# Mutations in a minibinder against a Vibrio HPT domain-containing protein

The target is an HPT domain-containing protein from Vibrio: MIDVDKLSETFDGDDEVVTMILSLYLDENSDIGDKLVGLHQQSNLGELYSLAHTLSGTLSNLCEEETSSLLKTVELDANSGKQSDKAIIDEINVNLSKIEEQITLYLS

The starting binder is: SLADARRAKELKLAAKAVETESERLEIIRRLMLVNYTEEIKALVIKAILIAKKVKDKAERRREVMETLDELLELVEEDEAREEEEYRRRHQ

Co-folded model of the target and the binder:
């Protein structure tokens, strides 16, 4: 889950900036959970690495550490030629859905 | 690496946006959704706040460009370090 209070403090309480950033996240990542699951099922480790690397950084920038840390594990696995456990992928996918719901509620 | 190339590209595009008097949103868009190290991230946040809060166009442009120049230097240092480590592993 995004720590919205920490994110707001990062931008000196400018919630217009927070709104812009969270809206951009949804615009760019609305299908990201499905993409992650698909790449894992295909064992497409190169694309899985790239997605996990980028998304972990994006979530950390939004003050979301739990899912970001799980994605870092997937990134390291893919970079070493190892397929991550499906359980980790499923947990990330659940978390990504919760994050999207959190953002949607924030923007409402 | 691909991640490093993306960071450098987004910084260069943000610099062009400031030079062309592009919207503040474009700078925010270019900088925030990219994977940065913690050191670089603090400067990304600074650049976003300058772009949003500084109203004088000339002052805003100068301050953002100074911050982007520092960011590019740090990204280039990270890229040089990663290249050296790659060569050591593949000797």
């Amino acid at each position: 889950m995004i720590d919205v209070d920490k994110l707001s403090e990062t931008f000196d309480g400018d919630d217009e900036v927070v709104t812009m950033i969270l809206s951009l996240y949804l615009d760019e990542n609305s299908d990201i959970g499905d993409k992650l699951v698909g790449l894992h099922q295909q064992s497409n480790l190169g694309e899985l690495y790239s997605l996990a690397h980028t998304l972990s950084g994006t979530l950390s920038n939004l003050c979301e550490e739990e899912t970001s840390s799980l994605l870092k594990t997937v990134e390291l696995d893919a970079n070493s030629g190892k397929q991550s456990d499906k359980a980790i992928i499923d947990e990330i996918n659940v978390n990504l859905s919760k994050i999207e719901e959190q953002i949607t509620l924030y923007l409402s | 690496s691909l991640a490093d190339a993306r960071r450098a590209k987004e910084l260069k595009l943000a610099a062009k946006a400031v030079e062309t008097e592009s919207e503040r949103l474009e700078i925010i868009r270019r900088l925030m959704l990219v994977n940065y190290t913690e050191e670089i991230k603090a400067l990304v946040i600074k650049a976003i706040l300058i772009a949003k809060k500084v109203k004088d166009k000339a002052e805003r442009r100068r301050e953002v460009m100074e911050t982007l120049d520092e960011l590019l230097e740090l990204v280039e240092e990270d890229e040089a370090r990663e290249e050296e480590e790659y060569r050591r592993r593949h000797q």

All structures and outcomes here are computed predictions, not measurements.

## Methionine 32 to valine

Binder Met32, in helix 2, rests against target Phe11, Ile21 and Asn61. Is the predicted effect of valine on affinity enhancing, neutral or detrimental?

Detrimental, so the starting design stays. No reliable binding arrangement emerges, but valine may be too short to reach across this largely hydrophobic patch.

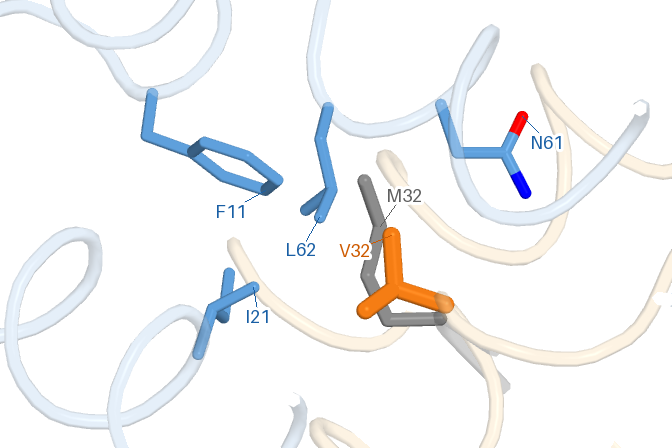
Methionine 32 to valine, with the old side chain gray, the new one orange, and target Phe11, Ile21, Asn61 and Leu62 blue. The close-ups each come from a single predicted structure, whose polar contacts are dashed; the text follows the consensus of the predictions, so the two can differ.

## Isoleucine 45 to leucine

Binder Ile45, in helix 3, touches target Thr10 and Phe11. Is the leucine variant predicted to bind more strongly than the best design so far?

No, much more weakly, and it is dropped. Its placement is uncertain. Since the two residues are isomers, branching probably matters here.

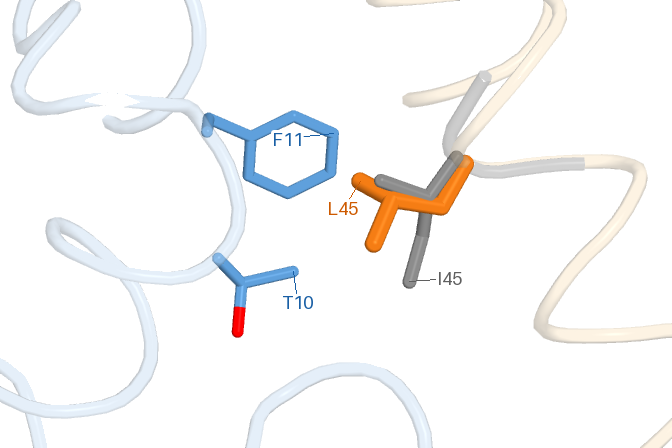
Isoleucine 45 to leucine, overlaid on the earlier design's pose beside target Thr10 and Phe11.

## Asparagine 35 to glycine and lysine 41 to glutamine

The binder's loop residue Asn35 hydrogen-bonds to the backbone of target His53, and its helix 3 residue Lys41 to target Asn61. Would this variant be expected to bind better or worse?

Worse, and neither mutation is kept. The complex cannot be modelled confidently. Lost hydrogen bonds or a looser loop could be responsible.

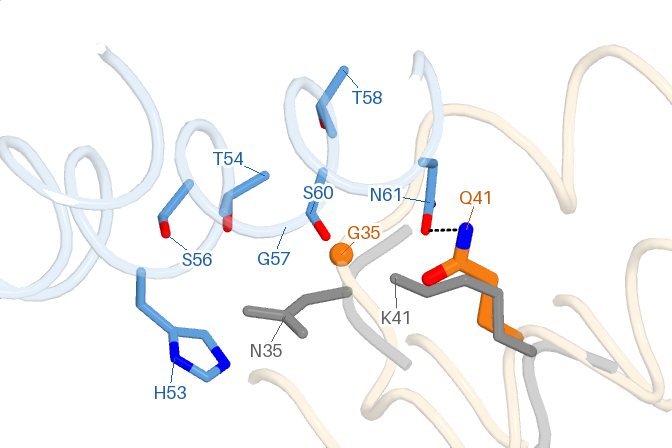
Asparagine 35 to glycine and lysine 41 to glutamine, near target His53, Gly57 and Asn61.

## Arginine 6 to histidine and leucine 33 to tyrosine

Binder Arg6, in helix 1, has no lasting target contact, while Leu33, in helix 2, nestles among target Leu24, Tyr25 and Thr58. Where does the prediction place this variant relative to the best design so far?

Far below it, with no dependable structure for the complex. Tyrosine may crowd leucine's site, though the two mutations are not tested separately.

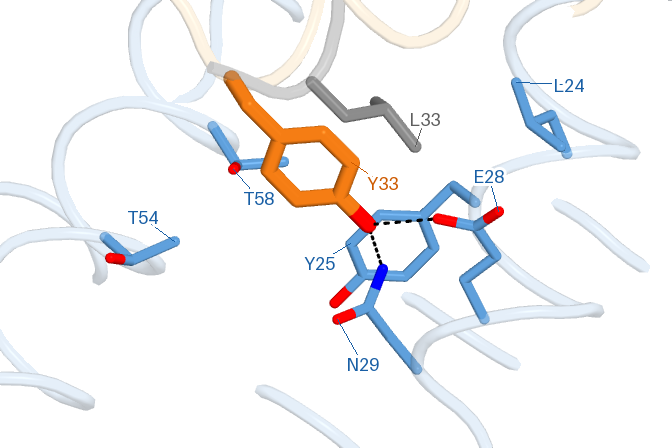
Leucine 33 to tyrosine, among target Leu24, Tyr25 and Thr58.

## Lysine 57 to serine

Binder Lys57, in helix 4, makes no consistent target contact. Does serine reduce predicted affinity?

Yes, it does, and lysine stays. The binding arrangement is unresolved, and contacts do not explain the loss.

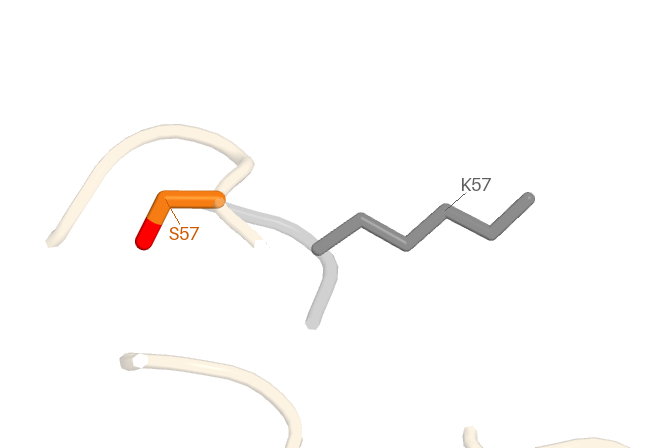
Lysine 57 to serine, overlaid on the earlier design's pose, with no target residue nearby.

## Tyrosine 36 to isoleucine

Binder Tyr36 lies in the loop between helices 2 and 3, without a regular partner on the target. Is isoleucine's predicted effect enhancing, neutral or detrimental?

Strongly enhancing, and this becomes the best design so far. Ile36 only grazes target Asn61, but binder Ser1 and Asp4 gain hydrogen bonds to target His53 and Thr54, respectively. The benefit may be indirect, with the smaller residue letting the binder's N-terminus settle against the target.

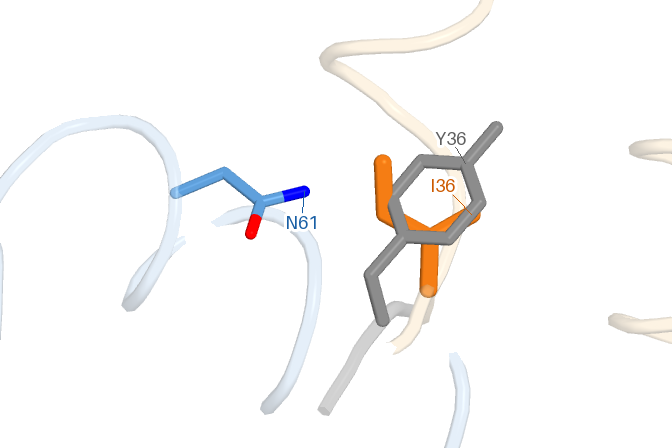
Tyrosine 36 to isoleucine, beside target Asn61.

## Asparagine 35 to aspartate

Binder Asn35 now hydrogen-bonds to both the backbone and side chain of target His53. Is the aspartate variant a stronger predicted binder?

No, a far weaker one, so asparagine stays. Asp35 keeps only the side-chain bond, and binder Ser1 stops leaning on that histidine. Aspartate lacks the amide donor, and its charge is probably unwelcome beside a backbone carbonyl.

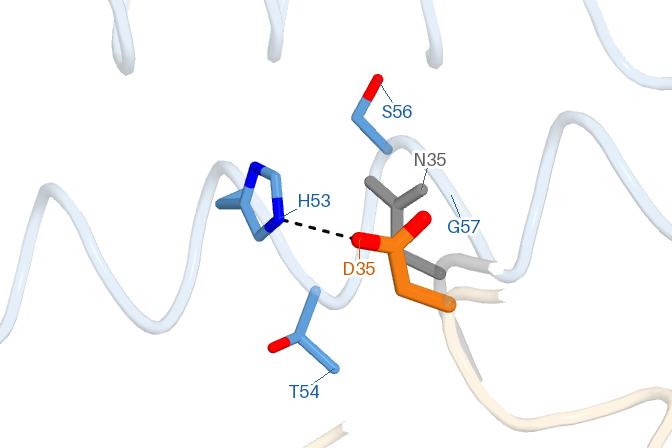
Asparagine 35 to aspartate, near target His53 and Gly57.

## Leucine 33 to glutamate

Binder Leu33 sits against target Leu24, Tyr25 and Thr58. Would the glutamate variant be expected to bind better or worse?

Much worse, and it is discarded. No trustworthy placement is found, plausibly because burying a charge in this hydrophobic site is costly.

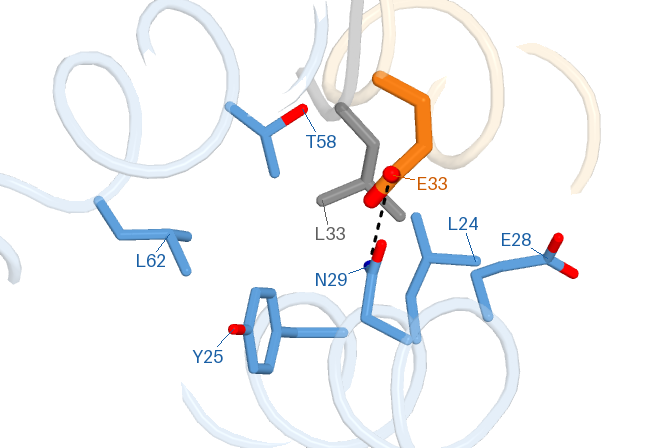
Leucine 33 to glutamate, among target Leu24, Tyr25, Glu28 and Thr58.

## Arginine 29 to alanine and lysine 52 to arginine

Binder Arg29, in helix 2, touches target Met20 and Ile21. Binder Lys52, in helix 3, touches target Val17 and forms a salt bridge with Glu16. Where is this variant predicted to land against the best design so far?

Above it, and both mutations carry forward. Arg52 bridges to target Asp14 as well as Glu16, while Ala29 and now binder Leu25 touch target Met20. Broader charge pairing, less crowding in helix 2, or both may help.

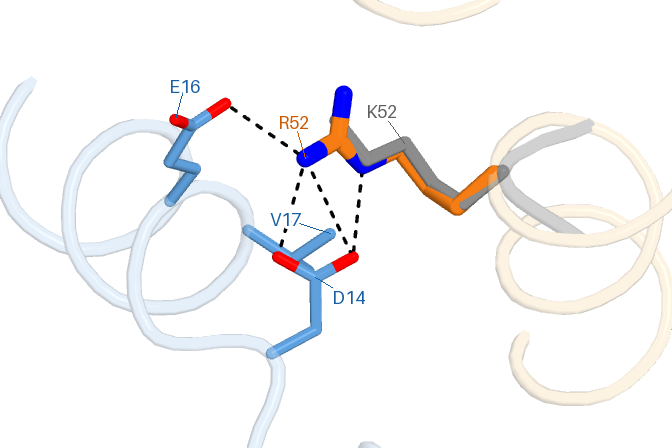
Lysine 52 to arginine, facing target Asp14, Glu16 and Val17.

## Isoleucine 48 to tyrosine

Binder Ile48, in helix 3, lies against target Phe11 and Val17. Does tyrosine reduce predicted affinity?

Yes, sharply, so isoleucine stays. Tyr48 keeps both partners and adds target Met20, so contacts alone do not explain the drop. The ring may be too bulky.

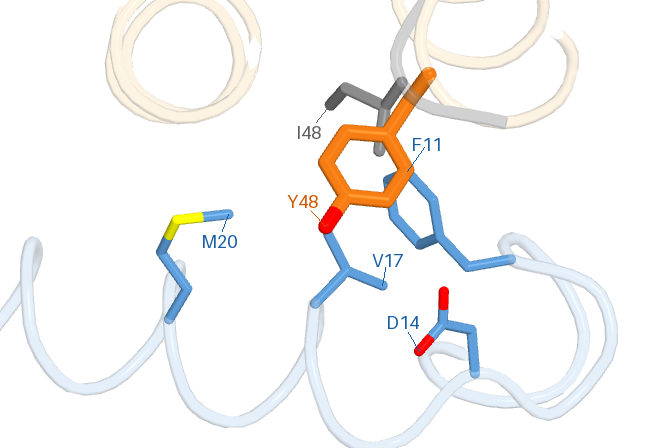
Isoleucine 48 to tyrosine, near target Phe11, Val17 and Met20.

## Aspartate 4 to histidine and leucine 49 to isoleucine

Binder Asp4, in helix 1, hydrogen-bonds to target Thr54. Binder Leu49, in helix 3, touches target Phe11 and Asp12. Is the pair's predicted effect enhancing, neutral or detrimental?

Detrimental, and both are dropped. His4 keeps the bond and reaches target His53, which loses a hydrogen bond to binder Asn35. Ile49 gives up target Asp12. Either disturbance could matter.

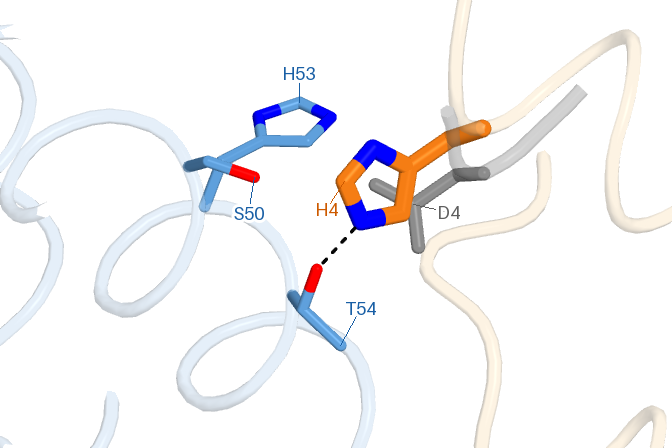
Aspartate 4 to histidine, near target Ser50, His53 and Thr54.

## Arginine 89 to valine

Binder Arg89, in helix 4, only brushes target Asn79. Is the valine variant a stronger predicted binder?

No, about equivalent, and it is not adopted. Val89 has no lasting target contact, suggesting that the original touch contributes little.

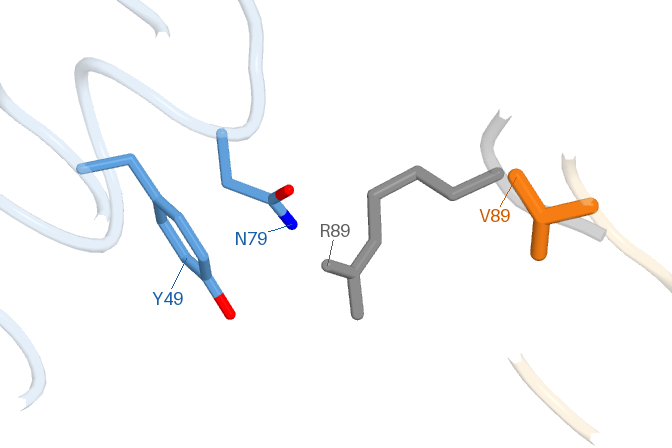
Arginine 89 to valine, with target Tyr49 and Asn79.

## Arginine 30 to methionine and arginine 52 to tyrosine

Binder Arg30, in helix 2, forms a salt bridge with target Glu28, as binder Arg52 does with target Asp14 and Glu16. Would this variant be expected to bind better or worse?

Worse, so both arginines stay. The replacements touch the same acids without pairing charges, and binder Asn35 loses a hydrogen bond to target His53. The missing salt bridges are the likely cause, though each mutation's share is unknown.

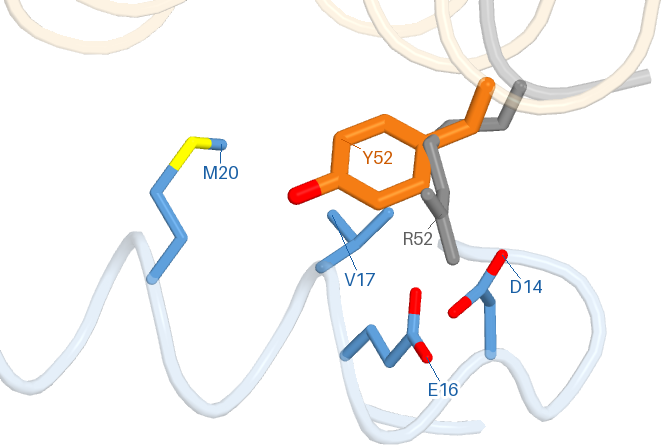
Arginine 52 to tyrosine, facing target Asp14, Glu16 and Val17.

## Lysine 12 to valine

Binder Lys12, in helix 1, has no persistent target contact. Where does the prediction place the valine variant relative to the best design so far?

Above it, and the mutation carries forward. Val12 also stays off the target, while binder Ser1 and Asp4 lose some packing. Contacts leave the gain unexplained, and it may arise within the binder.

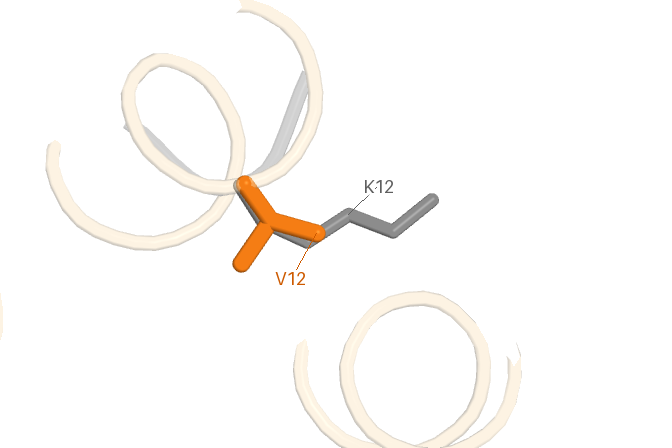
Lysine 12 to valine, with no target residue close enough to show.

## Aspartate 4 to glutamate and leucine 25 to tyrosine

Binder Asp4 now hydrogen-bonds to target His53 and Thr54, and binder Leu25, in helix 2, touches target Met20. Do these mutations reduce predicted affinity?

No, they leave it about as is, and neither is kept. Tyr25 retains target Met20, and Glu4 retains only target Thr54. New contacts between binder Ser1 and target His53 may compensate.

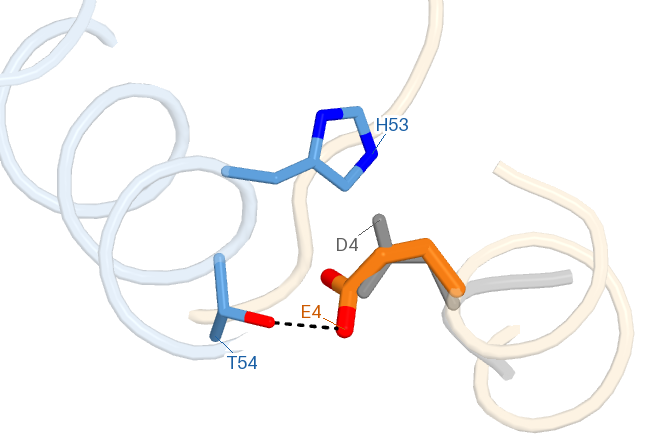
Aspartate 4 to glutamate, beside target His53 and Thr54.

## Aspartate 4 to methionine

Binder Asp4 again starts with hydrogen bonds to target His53 and Thr54. Is methionine's predicted effect enhancing, neutral or detrimental?

Neutral, so aspartate stays. Met4 simply rests on target Thr54, while binder Ser1 gains contacts with target His53. The aspartate's hydrogen bonds appear replaceable.

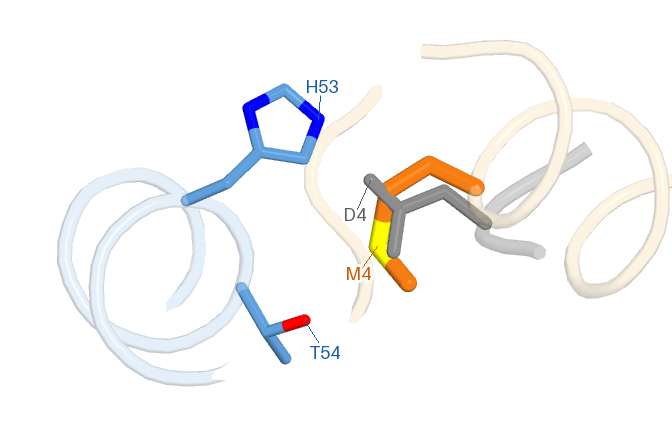
Aspartate 4 to methionine, beside target His53 and Thr54.

## Isoleucine 48 to arginine

Binder Ile48 still touches target Phe11 and Val17. Is the arginine variant a stronger predicted binder?

No, weaker, and it is set aside. Arg48 keeps both partners and forms a salt bridge with target Asp14, but binder Arg52 loses that bridge and helix 2 loses some packing. As with tyrosine, a larger, more polar residue seems to fit poorly.

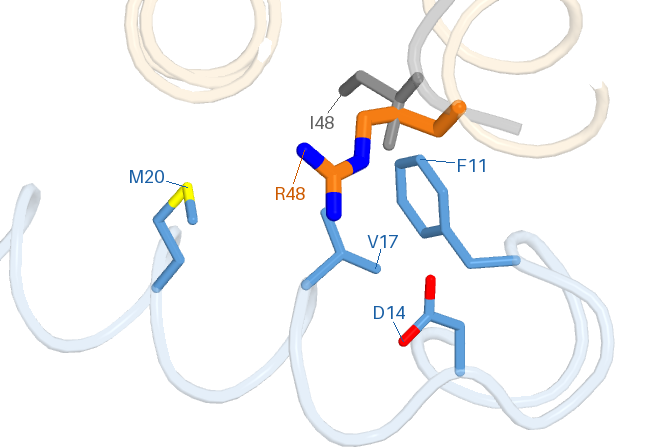
Isoleucine 48 to arginine, near target Phe11, Asp14 and Val17.

## Asparagine 35 to leucine and isoleucine 45 to valine

Binder Asn35 hydrogen-bonds to target His53, and binder Ile45 touches target Thr10 and Phe11. Would this variant be expected to bind better or worse?

Neither; it is about the same and is not adopted. Leu35 lies against target His53, so packing may substitute for hydrogen bonding. Val45 keeps both partners, perhaps because it shares isoleucine's beta branch, which leucine lacks.

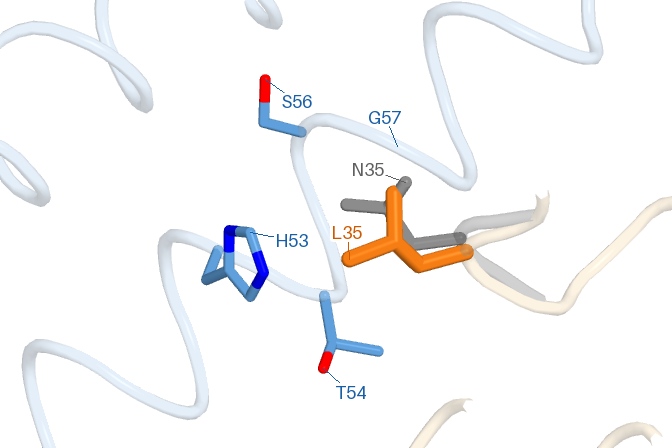
Asparagine 35 to leucine, near target His53 and Gly57.

## What this target wants from a binder

The best design overall is predicted to be far better than the start, with a confidently modelled interface. It combines tyrosine 36 to isoleucine, arginine 29 to alanine, lysine 52 to arginine and lysine 12 to valine.

Its sequence is: SLADARRAKELVLAAKAVETESERLEIIARLMLVNITEEIKALVIKAILIARKVKDKAERRREVMETLDELLELVEEDEAREEEEYRRRHQ

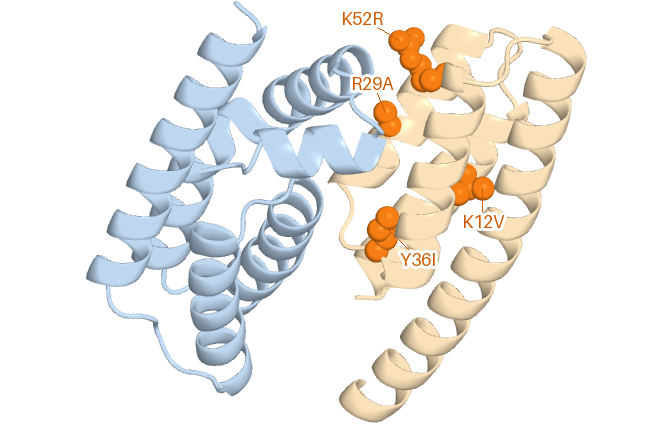
The final complex, with the target pale blue, the binder pale orange and side chains that differ from the start as orange spheres.

The predictions favor closely fitted hydrophobic side chains on the binder: Met32 against target Phe11 and Ile21, Leu33 against target Leu24 and Tyr25, and Ile48 plus a beta-branched residue at 45 around target Phe11. They also favor positive charges facing target Asp14, Glu16 and Glu28, supplied by binder Arg52 and Arg30, although that evidence comes from paired mutations.

In the binder's loop, they favor isoleucine over tyrosine at 36, and asparagine or possibly leucine at 35. Valine is preferred to lysine at 12, away from the interface, while positions 4 and 89 tolerate some change.

The binder residues to avoid, by these predictions, are acids at 33 or 35, valine at 32, leucine at 45, tyrosine or arginine at 48, and serine at 57.